# Minibinder variants against a Bacteroidota DUF302 protein

A proline at the start of a helix, followed by a glycine and two nearby tyrosines, marked the site on the target, a DUF302 domain-containing protein from Bacteroidota. The binder was a helical miniprotein of 79 residues. All structures and binding outcomes here came from a structure prediction model, and none was measured experimentally.

Target sequence, possibly one domain of the protein: MKTLILGLIFTFSVIGATAQEATEYYMSKTVNQSFEETTVLVKDALKKQGFGVITEIEMDEKLKEKIPDADIKPYRILGVCNPGYAYETIKVEENIGLFLPCKVLIKQIDANNTEVVMVNPSVLMGMLGNDSLTDVAAKVTKRFKKALADI

Starting binder sequence: NDAKIRQIGRLLYQFDDAMDNDDSATAERAAEQAGALMAELFGPLDTWQSVLEAMSSEEQAIFLEGYNEMYAEIEAAQQ

Here is the predicted structure of the unmutated complex.
């Protein structure tokens, strides 16, 4: 009886969420933590990257207020902002407010597993066709990748 | 205090510039210095965004002057 592969589990969980997927409108990671613990970790990781939460929507609770039997697991939407980058983008693109604040999702998978999804600002802001956004969007994308790696 | 507000603005740009250049030591010092000023002026608020939202319009203008001053200083030093 051979249990040969158990020691290699840690290296492949996020291969699909790497920089090679920069054309995807989001980046994601599943963590082996509860929904509540993950929420704290995400906010702390974003804070270290200079991003504060300005909007927090408990989507599952909002839906259940109107549809009490809604079959939805904990689902949280965070709107996050860095005031320096927000200022820089607003100066060059008056419609950038349609894409701000940047969104981060926290979604329970089960009691011990939670998915974190962050928008890819390079892809999303690239839709505006404004080349003046390219550098700031890339900087924010880099910050989000670092926050995602830290959780 | 206007001088401290201006300094918080300067530190935000320094933090962002250091982060953009993978200069973790400078970024950490900027965040630590800003955290001390934020704690003094704004108590429990501890993100750049939450502190900026607590500022009056006049304070926000002073903050932005600090931010732009640091930008100009760093750009000039690279010339």
């Amino acid at each position: 009886m051979k249990t040969l592969i158990l020691g290699l589990i840690f290296t492949f969980s996020v291969i699909g969420a790497t920089a090679q997927e920069a054309t995807e409108y989001y980046m994601s990671k599943t963590v082996n933590q509860s929904f509540e613990e993950t929420t704290v970790l995400v906010k702390d990781a974003l804070k270290k990257q200079g991003f504060g939460v300005i909007t927090e929507i408990e989507m599952d609770e909002k839906l259940k207020e109107k549809i009490p039997d809604a079959d939805i697991k904990p689902y949280r939407i965070l709107g996050v902002c860095n005031p320096g980058y927000a200022y820089e983008t607003i100066k060059v693109e008056e419609n950038i407010g349609l894409f701000l604040p940047c969104k981060v999702l926290i979604k329970q998978i089960d009691a011990n597993n939670t998915e974190v999804v962050m928008v890819n600002p390079s892809v999303l802001m690239g839709m505006l066709g404004n080349d003046s956004l390219t550098d700031v969007a890339a900087k924010v994308t880099k910050r989000f990748k670092k926050a995602l790696a830290d959780i | 205090n206007d001088a401290k507000i201006r300094q918080i603005g300067r530190l935000l740009y320094q933090f962002d510039d250091a982060m953009d250049n993978d200069d973790s030591a400078t970024a950490e010092r900027a965040a630590e210095q800003a955290g001390a000023l934020m704690a003094e002026l704004f108590g429990p608020l501890d993100t750049w965004q939450s502190v900026l939202e607590a500022m009056s319009s006049e304070e926000q203008a002073i903050f932005l002057e600090g931010y732009n001053e640091m930008y100009a200083e760093i750009e000039a030093a690279q010339q």

In the starting model, the binder's third helix lay against that proline, target Pro83, and the strand residues beside it. Its first helix reached toward target Tyr85 and Arg143, and its fourth met target Tyr87 and Glu88. Each round mutated the baseline, meaning the best design so far, and was judged against it.

1. N68A shortened an asparagine in the binder's fourth helix that only grazed target Tyr87. Predicted binding was weaker, and the mutation was dropped. The model could not place the variant with confidence, and so faint an original contact did not readily explain the loss.

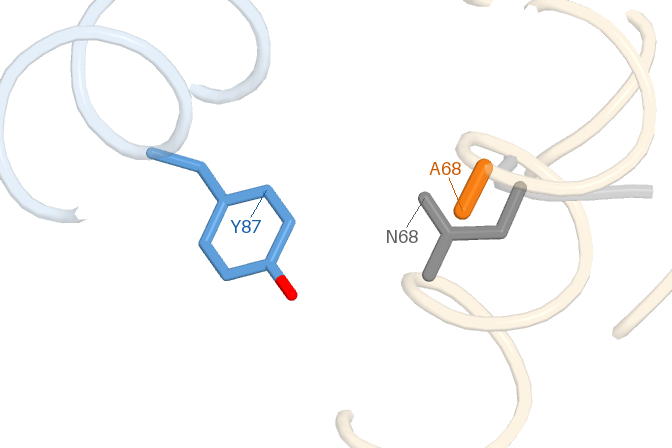
N68A beside target Tyr87, with the old side chain in gray, the new one in orange and the target in blue. Here and below, any dashes link polar atoms that lie close in one sampled model; the text follows the consensus of the predictions, so the two can differ.

2. D46E/W48I/Q49H altered the binder's third helix and the loop before it. Asp46 had formed a salt bridge with target Lys47, Trp48 had rested on target Gly50 and Pro83, and binder Gln49 had met target Ile54 and Cys81. By the model, this variant was far less likely to bind. No reliable complex emerged. Losing the broad tryptophan ring may have mattered, but the three effects could not be separated.

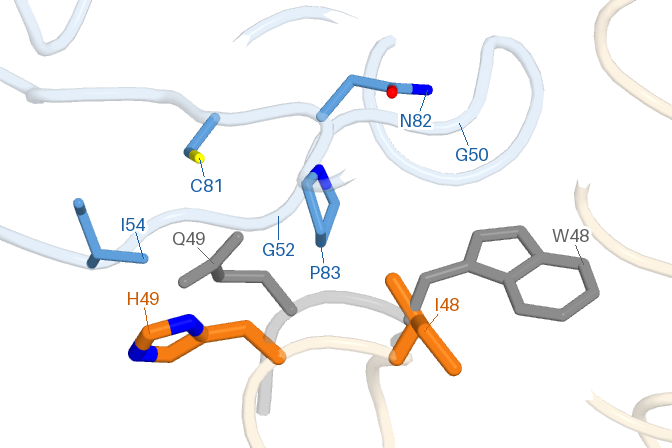
Q49H and W48I with target Gly50, Ile54, Cys81 and Pro83.

3. F15Y/D46S/Y67H changed three separate parts of the binder. Phe15, in the first helix, had lain against target Gln49 and Gly50, and Asp46 had paired with target Lys47. Tyr67, in the fourth helix, had covered target Gly84 and Tyr87 while hydrogen-bonding to Glu88. Predicted binding was much weaker. With the binder's placement uncertain, no single mutation could be blamed.

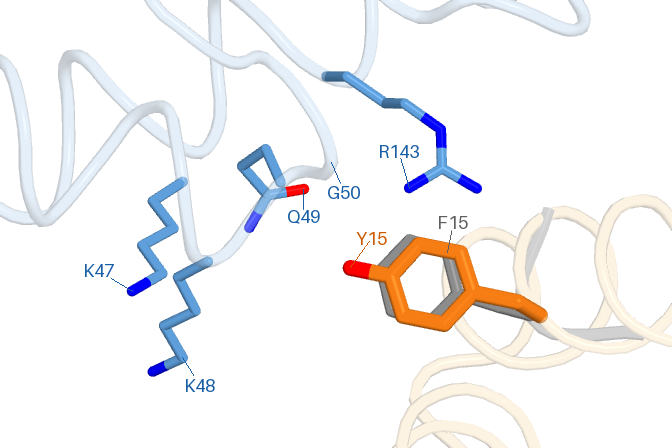
F15Y near target Gln49, Gly50 and Arg143.

4. L12M replaced a first-helix leucine that lightly brushed target Asn82, Pro83 and Gly84. The mutation was predicted to be strongly deleterious. It gave no dependable structure to inspect, though a longer, more flexible side chain may have fitted poorly in the space beside the proline.

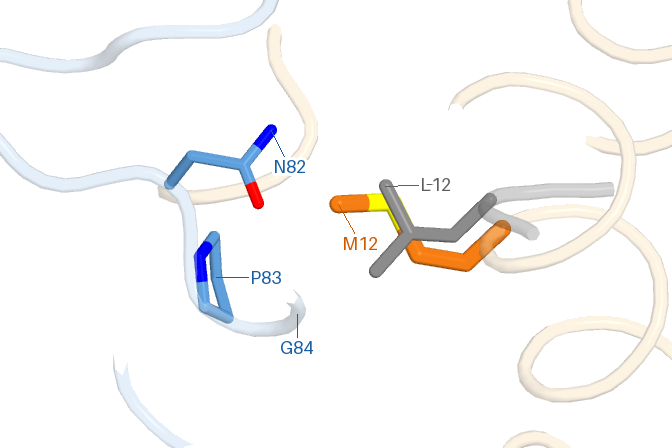
L12M next to target Asn82, Pro83 and Gly84.

5. D46W/L64F/N68L put hydrophobic side chains at three binder positions. Asp46 had bridged to target Lys47, while in the fourth helix Leu64 had leaned on target Tyr87 and Asn68 had just reached it. The model rated the variant far less likely to bind, so the starting design remained the baseline. The complex was too uncertain to interpret, although tryptophan could not have kept the salt bridge.

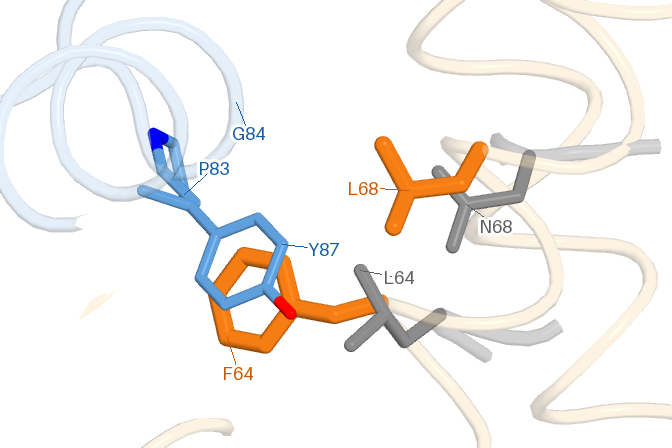
L64F and N68L with target Pro83, Gly84 and Tyr87.

6. D16N exchanged a first-helix carboxylate for an amide of nearly the same shape. Asp16 had hydrogen-bonded to target Asn82, touched Tyr85, and made both a backbone hydrogen bond and a salt bridge with target Arg143. Predicted binding was much stronger, and the variant became the baseline. Asn16 kept everything except the salt bridge, and binder Tyr67 gained a hydrogen bond to the backbone of target Gly84. Stripping water from a charged group is costly, and here that cost may have exceeded what the salt bridge repaid.

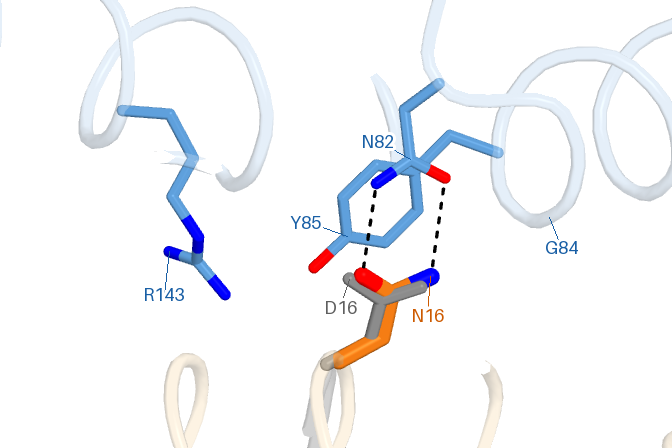
D16N among target Asn82, Gly84, Tyr85 and Arg143.

7. L64Y placed a phenol ring in the fourth helix, where leucine had contacted target Tyr87. The modelled interface improved, and the mutation was carried forward. Tyr64 still met Tyr87 and added a hydrogen bond to the backbone of target Pro83. Binder Tyr67 and Asn68 settled against target Glu88 and Tyr87 respectively, and binder Asp20 gained a backbone hydrogen bond with target Lys142. Together these suggested a more closely seated binder.

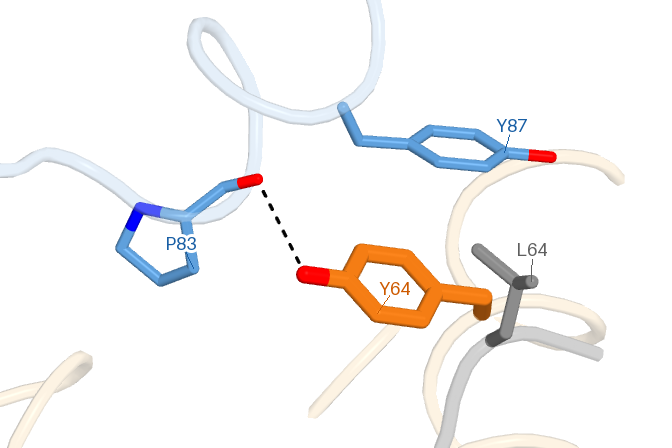
L64Y alongside target Pro83 and Tyr87.

8. L12I moved the branch point of binder Leu12, which in this baseline sat against target Pro83. Predicted binding fell sharply, and leucine stayed. The model found no convincing arrangement for the pair. Since the two isomers are similarly hydrophobic, shape probably mattered, and branching next to the backbone is also less comfortable in a helix.

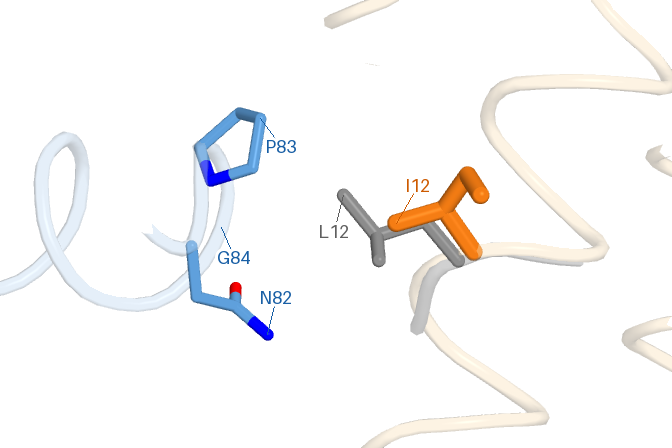
L12I facing target Asn82, Pro83 and Gly84.

9. L12K/F15Y/Y64I combined two first-helix mutations with one in the fourth. Leu12 had touched target Pro83, Phe15 had covered target Gln49 and Gly50, and Tyr64 had engaged target Tyr87 and the Pro83 backbone. The combination was predicted to be highly deleterious and was discarded. Its contacts could not be trusted. A charge beside the proline was one plausible cause, but it was not tested alone.

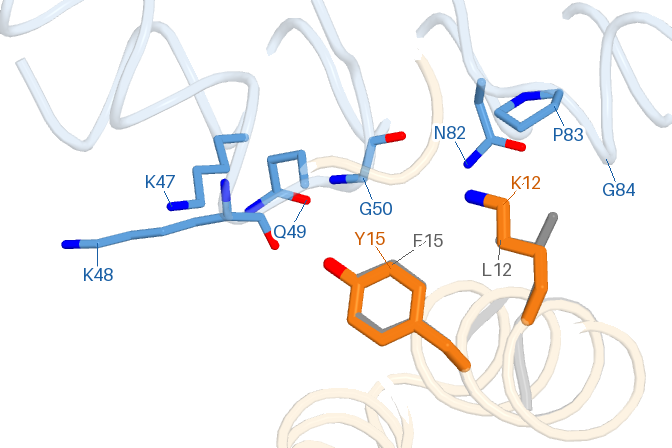
F15Y and L12K laid onto the earlier design's pose, near target Gln49, Gly50 and Pro83.

10. L12S put a small polar residue in place of the binder leucine on target Pro83. The modelled interface deteriorated, leaving the baseline unchanged. Ser12 made no consistent contact with the target, and binder Tyr64 lost its hydrogen bond to the Pro83 backbone. The setback was milder than with methionine or isoleucine, perhaps because a gap was easier to tolerate than a side chain of unsuitable shape.

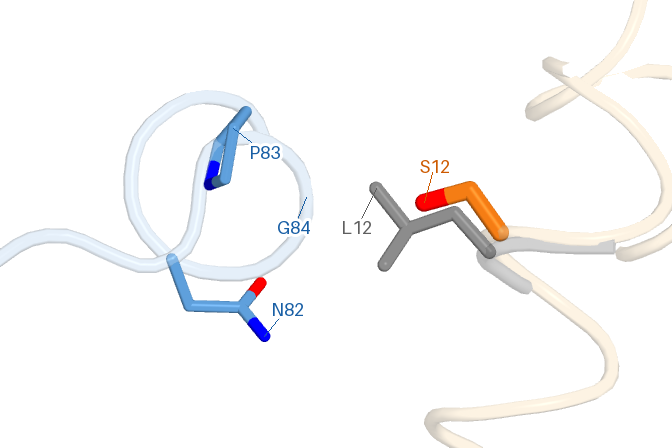
L12S with target Asn82, Pro83 and Gly84.

11. L52F enlarged a third-helix leucine that also touched target Pro83. By the model, the variant was more likely to bind, and it became the baseline. Phe52 stayed on the proline, and binder Phe63 joined it there. Binder Gln49 gained contact with target Gly52 and binder Glu53 with target Ile54, while binder Asp20 lost its backbone bond with target Lys142. Aromatic faces stack well on proline rings, which probably favored phenylalanine.

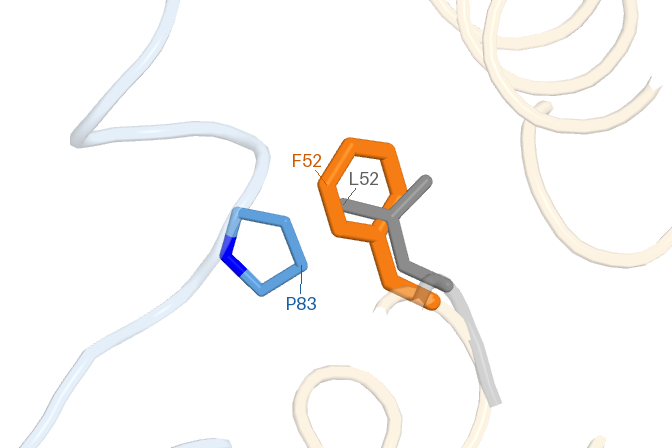
L52F against target Pro83.

12. F15A/D22N/T47W changed one helix position and two loop positions of the binder. Phe15 had rested on target Gln49 and Gly50, Asp22 had formed salt bridges with target Lys142 and Lys146, and Thr47 had met target Lys47 and Gly52. Predicted binding was far weaker, and none was kept. Ala15 and Trp47 had no stable partners, and Asn22 held only a hydrogen bond to Lys146. Nearby, binder Asp46 and Gln49 lost packing, although binder Trp48 reached target Ile54 and binder Val51 reached target Pro83. Any of the losses could have contributed.

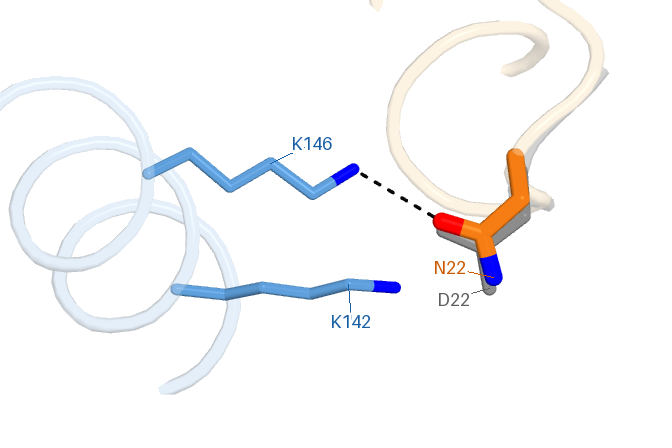
D22N beside target Lys142 and Lys146.

13. M19W/D22Q/F63Y enlarged three binder side chains. Met19, in the first helix, had touched target Gln49 and Arg143, Asp22 had paired with target Lys142 and Lys146, and Phe63, in the fourth helix, had bordered target Pro83. The set was predicted to be strongly deleterious and was set aside. The model did not settle on a placement, so crowding and lost charge pairing were only possible explanations.

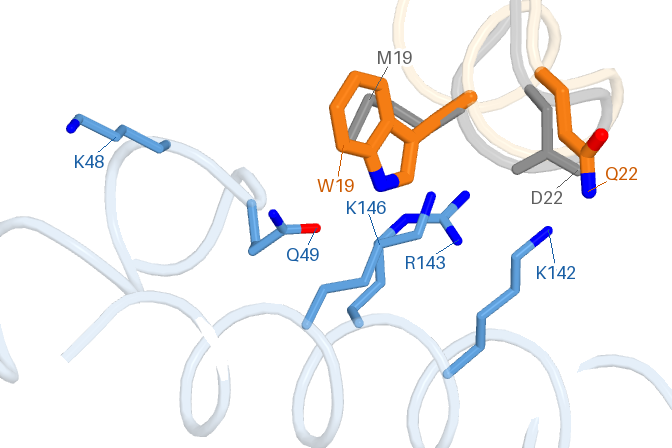
M19W and D22Q laid onto the earlier design's pose, with target Gln49, Lys142, Arg143 and Lys146.

14. E53Q/Y64L/N68D removed a charge from the third helix, added one to the fourth and restored leucine at binder position 64. Glu53 had touched target Ile54. Tyr64 and Asn68 had both lain against target Tyr87, hydrogen-bonding to the Pro83 backbone and to Tyr87 respectively. Predicted binding was stronger, and all three entered the baseline. Gln53 and Leu64 preserved the packing, though the bond to Pro83 disappeared. Asp68 kept the asparagine's contacts and added a salt bridge with target Lys91. That pairing may have helped, but no variant isolated it.

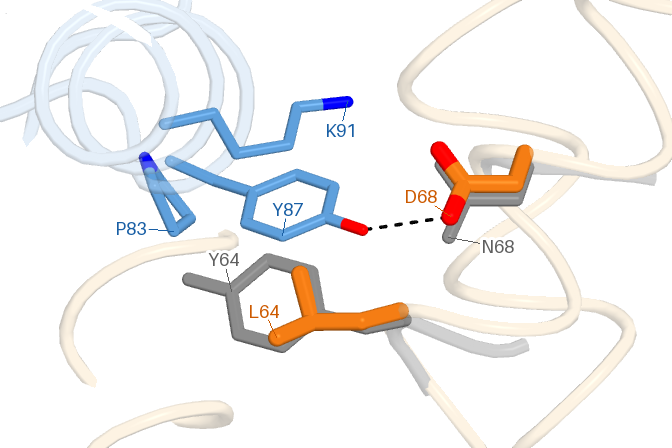
N68D and Y64L with target Pro83, Tyr87 and Lys91.

15. Q49M replaced the binder's third-helix glutamine, which by then lay against target Gly52, Cys81 and Pro83. The mutation was predicted to be about neutral, and glutamine was retained. Met49 kept those contacts and also reached target Ile54. The position apparently accepted either a polar or a nonpolar side chain of this length.

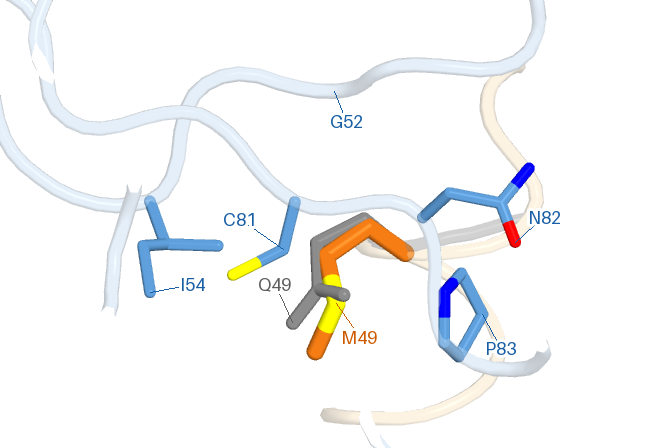
Q49M among target Gly52, Ile54, Cys81 and Pro83.

16. D20Y substituted an aromatic ring for a first-helix aspartate that had hydrogen-bonded to target Tyr85 and formed salt bridges with target Lys139 and Arg143. The modelled interface deteriorated, so aspartate stayed. Tyr20 lay along target Lys139 and Lys142, with a backbone hydrogen bond to the latter, and backbone bonds shifted at binder Asn16 and Met19. The new packing probably could not make up for the lost charge pairs on this basic patch.

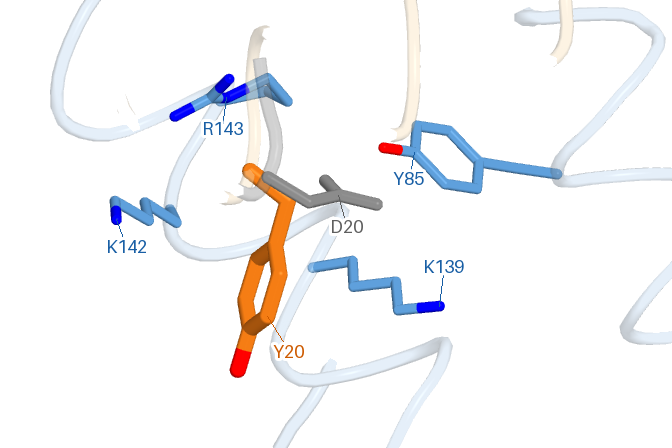
D20Y near target Tyr85, Lys139, Lys142 and Arg143.

17. F15Q swapped the binder ring lying on target Gln49 and Gly50 for a flexible amide. The model judged the variant less likely to bind, and it was not adopted. Gln15 found no lasting contact with the target. Glycine leaves the backbone exposed, and a flat ring probably covered that surface better than a polar chain could.

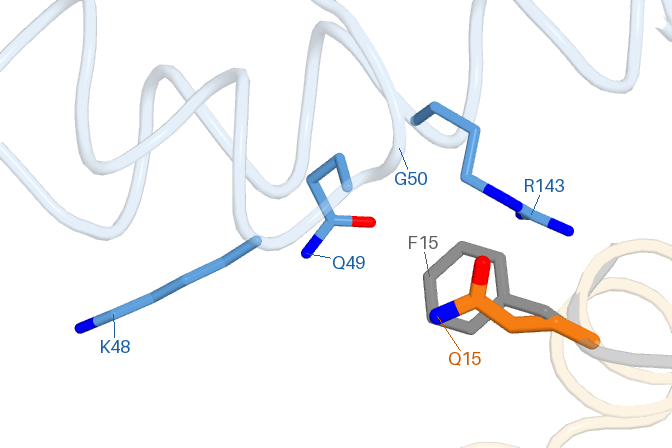
F15Q with target Lys48, Gln49, Gly50 and Arg143.

18. W48L reduced the third-helix tryptophan that spanned target Gly50 and Pro83. Predicted binding was much weaker, and the baseline stood. Leu48 reached only the proline, and a new backbone hydrogen bond between binder Asp46 and target Lys47 did not compensate. The width of the indole ring seemed necessary to cover both parts of the site.

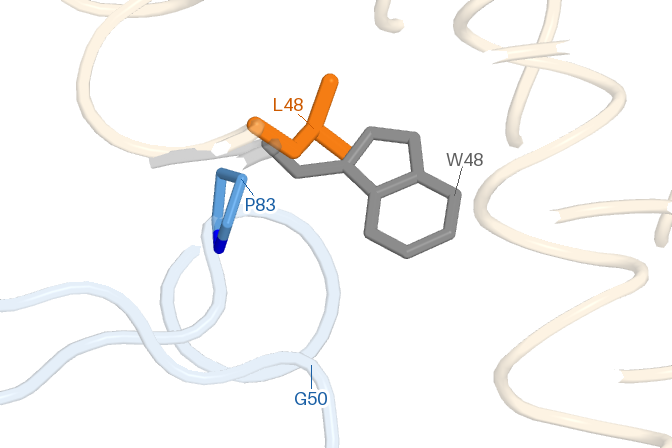
W48L beside target Gly50 and Pro83.

19. F15W/F63H/D68E exchanged two binder rings and lengthened an acid. Phe15 had contacted target Gln49 and Gly50, Phe63 had touched target Pro83, and Asp68 had engaged target Tyr87 and Lys91. The combination was predicted to be deleterious and was not kept. Trp15 and Glu68 retained their predecessors' partners, whereas His63 had no consistent one. This pointed tentatively to reduced cover of the proline, without clearing the other two mutations.

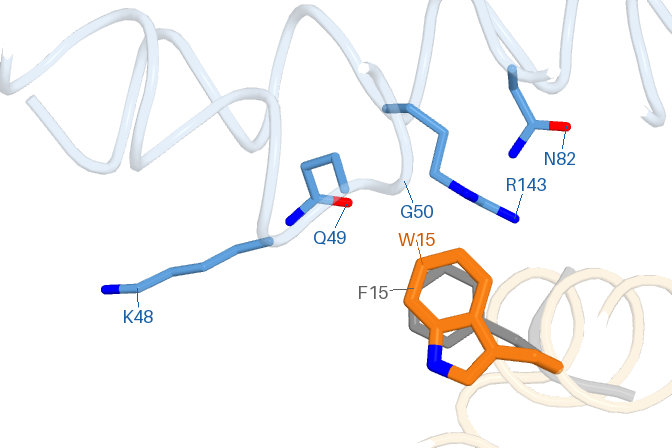
F15W near target Gln49, Gly50, Asn82 and Arg143.

The best design overall was the baseline set in round 14. It differed from the start by D16N/L52F/E53Q/N68D, its predicted binding was far stronger, and its interface was modelled with confidence.

Final binder sequence: NDAKIRQIGRLLYQFNDAMDNDDSATAERAAEQAGALMAELFGPLDTWQSVFQAMSSEEQAIFLEGYDEMYAEIEAAQQ

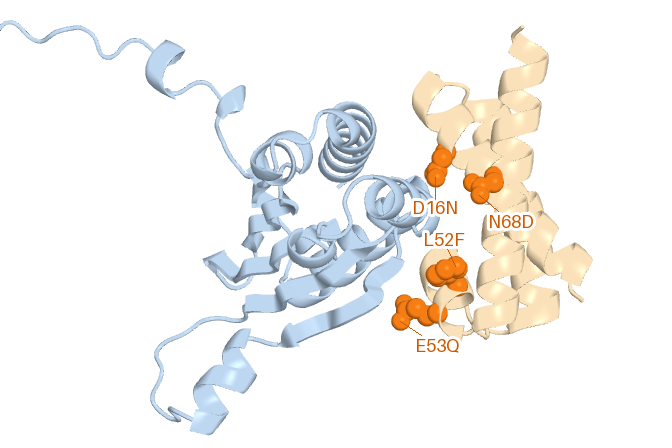
The whole final complex, with the target in pale blue, the binder in pale orange and the side chains that differ from the start as orange spheres.

The predictions favored a binder that surrounded target Pro83 with hydrophobic side chains: leucine at position 12, tryptophan at 48 and phenylalanine at 52, accompanied by Phe63. Binder Trp48 and Phe15 also covered target Gly50. Next to this core, neutral asparagine at binder position 16 was much preferred to aspartate, despite the nearby target Arg143.

Around the edge, the favored design matched acids to the target's basic residues, pairing binder Asp20 with Lys139 and Arg143, Asp22 with Lys142 and Lys146, Asp46 with Lys47, and Asp68 with Lys91. Of these acids, only Asp20 was tested by a single mutation. Binder Tyr67 and either leucine or tyrosine at 64 covered target Tyr87, while binder position 49 accepted glutamine or methionine. The predictions argued against replacing binder Leu12 even with close relatives, shrinking Trp48, trading Phe15 for a polar chain, cutting position 68 to alanine, or giving up the charge of Asp20 for bulk.